# Antibody Fv design review: Death-on-curing protein

Target, the Death-on-curing protein from Pseudomonadota: MPRDYLTVADVLGMHIVLMQRYGGAGGVRDPGALEAALFRPQTGYYADIIAEAAALLESLAINHPFVDGNKRIAFAAADVFLRINGWCLKRPSMVIHKEMLQLFETGTFDIAHIEPWLREFAMTQE

Starting Fv, with heavy (H:) and light (L:) chains each numbered sequentially: VH: EVQLQQSGTVLARPGASVKMSCEASGYNLDDASIHWVKQRPGQGLEWIGAIDLFTRKTSYIQKFKGKAKLTAVTSTTSVYMELSSLTNEDSAVYYCTLSDFDVPLRYWGQGTLVTVSA VL: EIVLTQSPVTLSVTPGDSVSLSCRASRDINNDLHWFQQTSHESPRLLIKYADIPESGIPSRFSGSGSGTDFTLSINSVETEDFGMYFCQQSRQRPYTFGGGTKLEIK

This is the structural model for those sequences.
Amino acid sequence: MPRDYLTVADVLGMHIVLMQRYGGAGGVRDPGALEAALFRPQTGYYADIIAEAAALLESLAINHPFVDGNKRIAFAAADVFLRINGWCLKRPSMVIHKEMLQLFETGTFDIAHIEPWLREFAMTQE
Amino acid sequence: EVQLQQSGTVLARPGASVKMSCEASGYNLDDASIHWVKQRPGQGLEWIGAIDLFTRKTSYIQKFKGKAKLTAVTSTTSVYMELSSLTNEDSAVYYCTLSDFDVPLRYWGQGTLVTVSA
Amino acid sequence: EIVLTQSPVTLSVTPGDSVSLSCRASRDINNDLHWFQQTSHESPRLLIKYADIPESGIPSRFSGSGSGTDFTLSINSVETEDFGMYFCQQSRQRPYTFGGGTKLEIK
């Protein structure tokens, strides 16, 4: 089945909503970094949708395509990407947020740690 | 706007304990943590530790384990730091600072001066 | 612990000069390096987050660069309100650590 990938327009719209909800400055800092992060899952390099979601999450959070809210948009984008392709994250969002921050606080926020972490609770929707 | 209000100046004797407060205000403080930083007069900045406002979990740099104790009040955004067994080396300004979800140490309180003298 | 080494310890300049402040990390911290300003009357203020992103409201004369272990804060055309202390801080992992600071003073 073909995968539905997020577009620049999708992520820009999501970022506006997130900054309105949580505060922070709007705006794109590096449009090329945004395009690269959204393309990375589409390269055919990644074995499955979980690996693609992990790549998307890592790239948006680390490449800092926005002036602000890069961790917020990175998680939201990975979550939406999974959902539009028939997957969901079966864990309370407050727990996921804490676990994501813990990866940053231990210096382990990279695809090698993100991918197995997402596999613990990513499930198909039935 | 996120704001951090700290408690006032403390005068203490060697061997005593001091407890100071930090109250965070503003909206959407989801996933925030409160960190504490020491600055002796004319000196640099020294990270003490942090408390997560949601989980109440704490972490400390080794030098301050057993020296500093961070606690939070249930259902508020007030955090306390207690320093025990005070010496002259503890005379400093102590800042509380808030990390939000995206940015570490983003907002700073005005500082609490602690003076330890015989 | 990750050690941050700032240089020079002191910079003496005339208003209008452009300056660069260095911060070196004892290990690779990617872009998890932040710059703070502390003037004589106030708490530290976040200037630059994640090596090169200015915080909202920071004057454009402040810029940051670098990644990995070597980082630079640049001030283009120093103004009188810029004199004070500048600290780098890493958030790659806890415990968070600060550099020793650079004092920017009037010549």

All structures and outcomes here came from a prediction model, and no binding was measured.

## Round 1: H:p.Phe101Met and L:p.Asp52Glu

This pair was computed to be strongly unfavorable. In the starting template, H:Phe101 of CDR-H3 nestled among target Lys71, Arg72, His97, Met100 and Leu101, while L:Asp52 of CDR-L2 formed a salt bridge with target Arg29. Hydrophobicity and charge were conserved, yet the variant could not be placed reliably. Ring shape or acid length may have mattered.

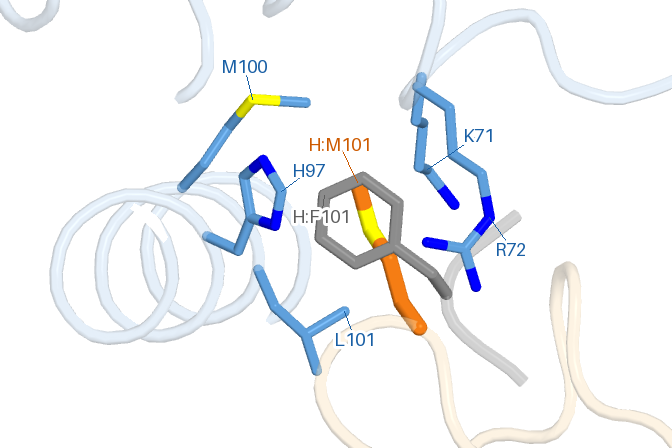
H:p.Phe101Met beside target Lys71, Arg72, His97, Met100 and Leu101, with the old side chain gray, the new orange and the target blue. Throughout, dashed lines are the polar contacts of just the one model drawn; only those that persist from model to model count as bonds in the text.

## Round 2: L:p.Asn31Ile

Predicted affinity was much lower with this CDR-L1 mutation. L:Asn31 had hydrogen-bonded to target His64 and the Ile62 backbone, whereas isoleucine only rested against His64. L:Arg92 also lost its backbone bond to target Gly107. A branched hydrophobe probably fitted this polar spot poorly.

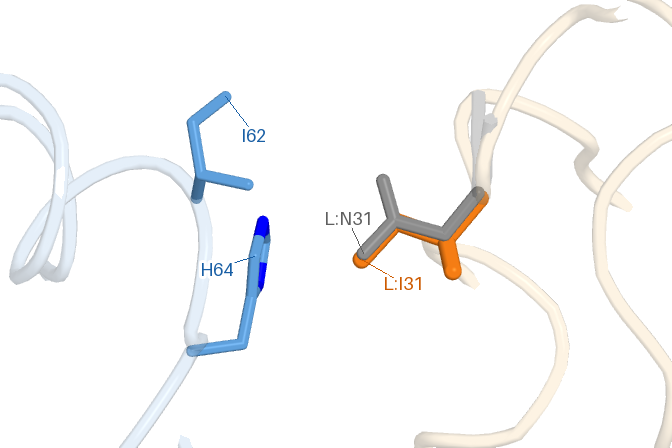
L:p.Asn31Ile with target Ile62 and His64.

## Round 3: H:p.Phe101Lys and L:p.Tyr50Gln

These mutations were expected to reduce affinity sharply, and no dependable binding mode emerged. Lysine would bring positive charge toward target Lys71 and Arg72. Glutamine removed the CDR-L2 ring that had leaned on target His64 and hydrogen-bonded to Lys71. Either could have been responsible.

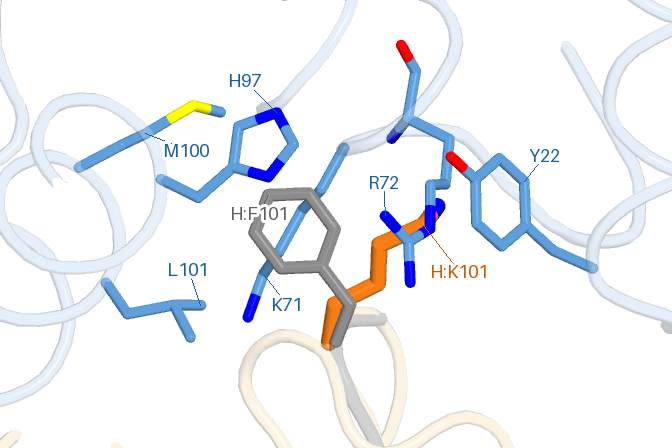
H:p.Phe101Lys overlaid on the template pose, with target Tyr22, Lys71, Arg72, His97, Met100 and Leu101.

## Round 4: L:p.Gln93Arg

This CDR-L3 mutation was computed to be about neutral and was not kept. Both side chains merely grazed target Glu105, Thr106 and Gly107, and arginine found no salt bridge with the nearby acid.

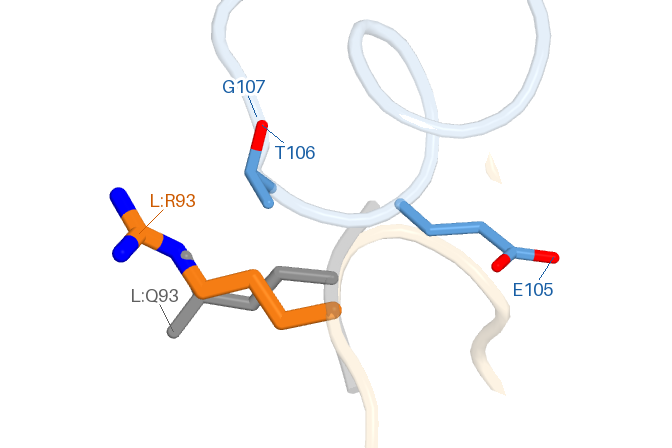
L:p.Gln93Arg with target Glu105, Thr106 and Gly107.

## Round 5: H:p.Asn28Asp and L:p.Asp52Arg

Predicted affinity was far lower, and the complex's geometry became uncertain. H:Asn28 of CDR-H1 had lain against target Tyr22. Reversing the charge at L:52 plausibly turned attraction to target Arg29 into repulsion, though this was not tested alone.

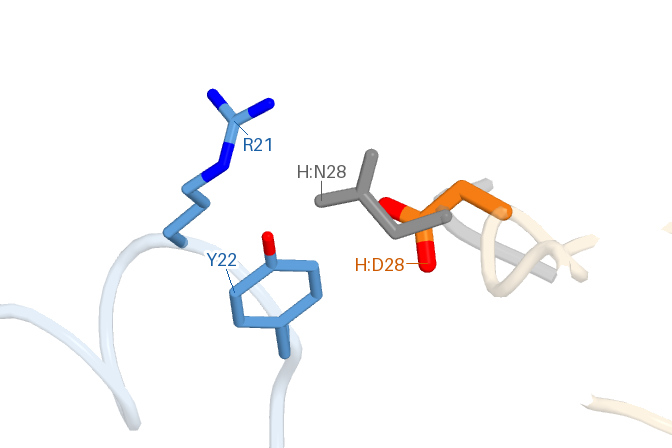
H:p.Asn28Asp overlaid on the template pose, with target Arg21 and Tyr22.

## Round 6: L:p.Ser91Leu

Leucine at this CDR-L3 position was computed to be unfavorable. Like serine, it only brushed target Phe104. Elsewhere, H:Asp30 and H:Asp31 reached target Met94, and L:Lys49 paired with target Asp68. These gains left the decline unexplained.

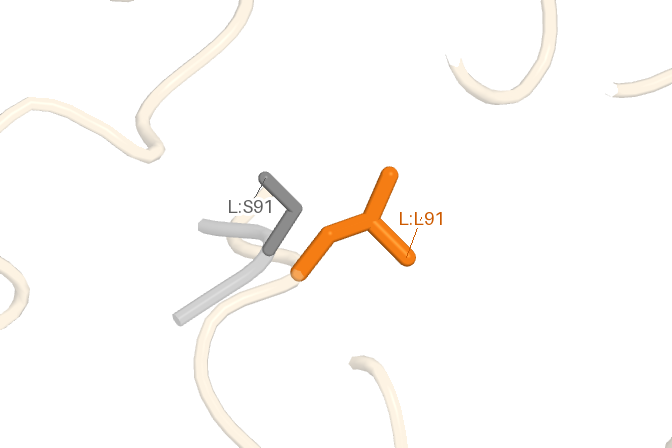
L:p.Ser91Leu, with no target residue near enough to draw.

## Round 7: H:p.Phe54Pro

Predicted affinity was essentially unchanged, and the template stayed. Proline preserved this CDR-H2 position's contact with target Met94, suggesting that a small nonpolar surface sufficed. H:Asn28 left target Tyr22, and H:Asp52 approached the like-charged target Glu105.

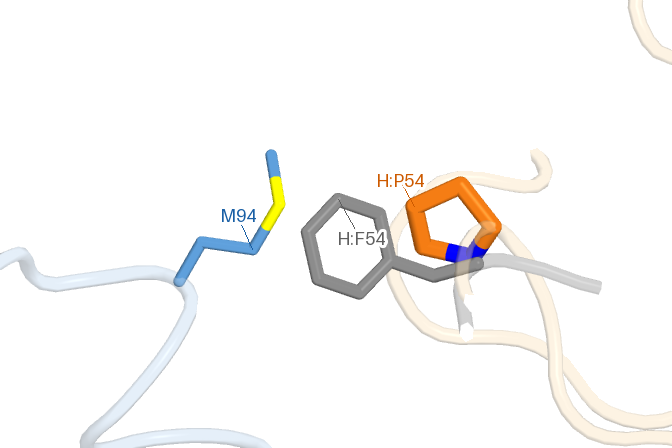
H:p.Phe54Pro with target Met94.

## Round 8: H:p.Phe101Glu and H:p.Asp102Glu

Together these were computed to be highly unfavorable, leaving no trustworthy pose. H:Asp102 had hydrogen-bonded to the backbone of target Asn70, Lys71 and Arg72, at a helix start where amide groups typically welcome a carboxylate. Glutamate may have overreached that site, while its neighbor put charge into a partly hydrophobic pocket.

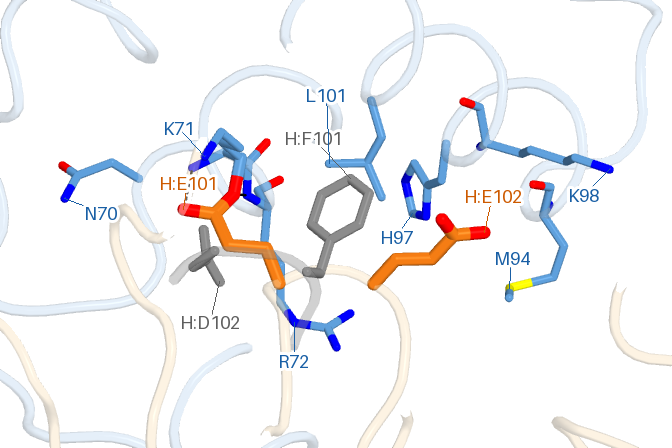
H:p.Phe101Glu and H:p.Asp102Glu with target Asn70, Lys71, Arg72, Met94, His97, Lys98 and Leu101.

## Round 9: L:p.Arg94Leu

This CDR-L3 mutation was expected to enhance affinity, and the variant became the template. Leucine gave up the salt bridge to target Glu105 but retained the packing and backbone-to-backbone hydrogen bond there. H:Asp30 gained contact with target Met94, and H:Asp31 shifted its packing there from His97. The salt bridge was evidently dispensable, perhaps because a flexible arginine is costly to immobilize and desolvate.

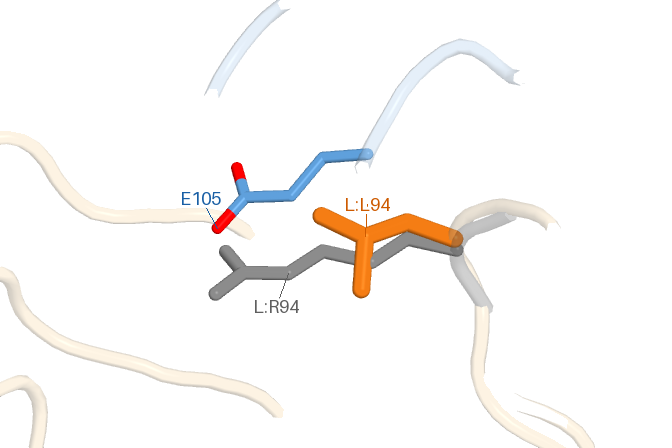
L:p.Arg94Leu with target Glu105.

## Round 10: H:p.Phe54Tyr and L:p.Ile53Trp

Predicted affinity was markedly lower than the new template's. H:Tyr54 still met target Met94. In CDR-L2, L:Ile53 had fitted against target Arg29, His64 and Val67; tryptophan added a bond to the Val67 backbone but lost His64. L:Asn31 also lost its hydrogen bonds, suggesting that the bulky ring displaced the light chain locally.

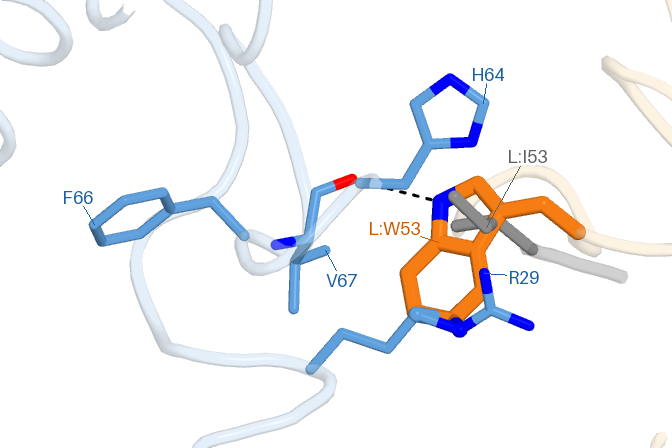
L:p.Ile53Trp with target Arg29, His64, Phe66 and Val67.

## Round 11: H:p.Val103Arg

Arginine here was expected to reduce affinity greatly. H:Val103 of CDR-H3 had scarcely reached target Asp68, yet its replacement left the model unable to settle on a pose. The long cation may have crowded the loop or repelled target Lys71.

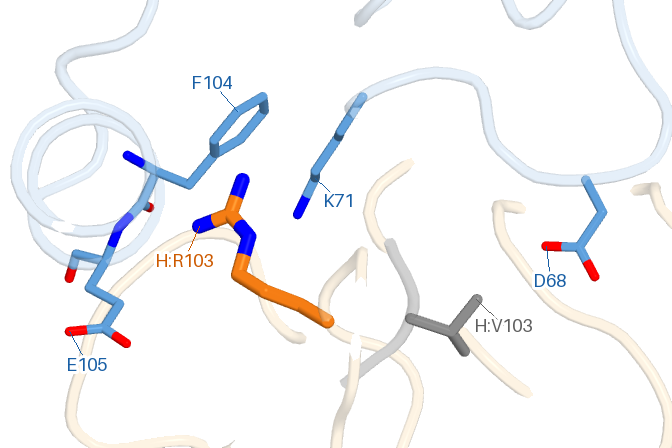
H:p.Val103Arg overlaid on the template pose, with target Asp68, Lys71, Phe104 and Glu105.

## Round 12: H:p.Asp30Glu and L:p.Asn31Ser

Predicted affinity was higher, and both mutations entered the template. H:Glu30 in CDR-H1 kept aspartate's contact with target Met94 and its main-chain bond to Lys98. L:Ser31 made no persistent contact, while framework L:Lys49 gained a bond to the target Val67 backbone. Neither mutation could be credited alone, but the lost asparagine bonds suggested that round 2 had suffered more from isoleucine's bulk or hydrophobicity.

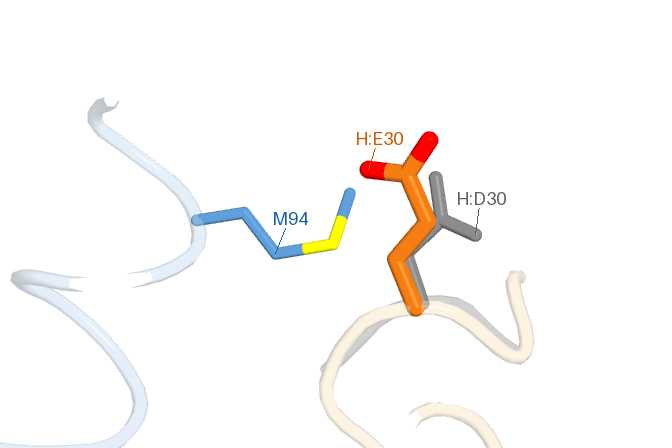
H:p.Asp30Glu with target Met94.

## Round 13: H:p.Asp102Tyr and L:p.Gln93Arg

The combination was computed to be severely unfavorable, with no credible placement. L:Gln93 now touched target Thr106, but arginine had been tolerated there earlier. Suspicion therefore fell on tyrosine, which could hardly reproduce aspartate's compact grip on the target Asn70–Arg72 backbone.

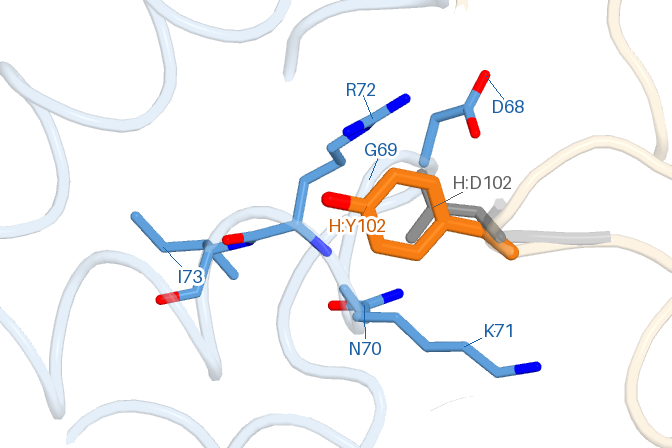
H:p.Asp102Tyr overlaid on the template pose, with target Asp68, Gly69, Asn70, Lys71, Arg72 and Ile73.

## Round 14: H:p.Glu30Ile and L:p.Ile53Val

These mutations were expected to reduce affinity substantially. H:Ile30 preserved the contacts with target Met94 and Lys98, but the shorter L:Val53 no longer reached target His64. The bonds from L:Lys49 to target Val67 and from L:Arg92 to target Gly107 disappeared, and L:Glu55 neared the like-charged target Asp68. Underfilling at L:53 was a plausible cause, though not isolated.

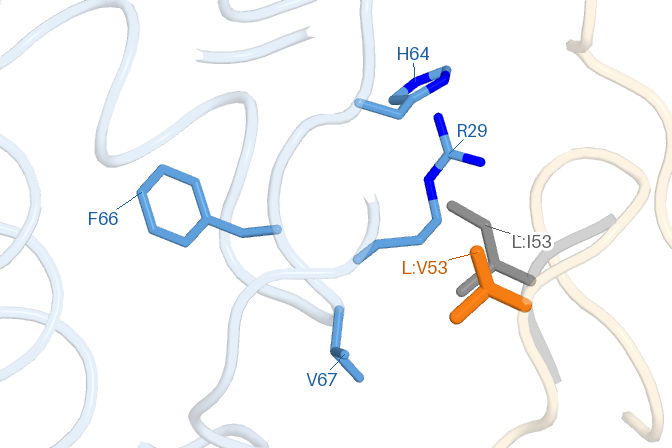
L:p.Ile53Val with target Arg29, His64, Phe66 and Val67.

## Overall result

The best design was the round 12 template, carrying H:p.Asp30Glu, L:p.Asn31Ser and L:p.Arg94Leu. Its interface was modelled confidently, and its predicted affinity was far higher than the starting Fv's.

Final sequence: VH: EVQLQQSGTVLARPGASVKMSCEASGYNLEDASIHWVKQRPGQGLEWIGAIDLFTRKTSYIQKFKGKAKLTAVTSTTSVYMELSSLTNEDSAVYYCTLSDFDVPLRYWGQGTLVTVSA VL: EIVLTQSPVTLSVTPGDSVSLSCRASRDINSDLHWFQQTSHESPRLLIKYADIPESGIPSRFSGSGSGTDFTLSINSVETEDFGMYFCQQSRQLPYTFGGGTKLEIK

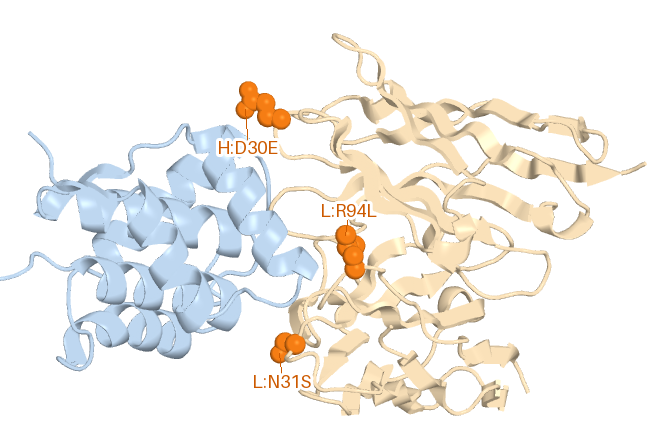
The final complex, with the target pale blue, the binder pale orange and side chains differing from the start as orange spheres.

## What the target wanted

The predictions favored an intact CDR-H3: aromatic H:Phe101 between the target's helices, short acidic H:Asp102 against the Asn70–Arg72 backbone, and small H:Val103 alongside. Salt bridges joined H:Asp31, H:Asp52, H:Arg106 and L:Asp52 to target Arg72, Lys98, Asp68 and Arg29, respectively.

Around target His64, they favored aromatic L:Tyr50, medium-sized aliphatic L:Ile53 and a small polar residue at L:31. Along target Glu105–Gly107, they favored backbone pairing through L:Arg92 and L:Leu94, with leucine preferred to arginine at L:94. H:54 and L:93 each tolerated a substitution.

The mutations to avoid on single-change evidence were isoleucine at L:31, leucine at L:91 and arginine at H:103. Replacing H:Phe101, H:Asp102, L:Tyr50, L:Asp52 or L:Ile53 was also disfavored, although those positions were only ever changed in paired mutations.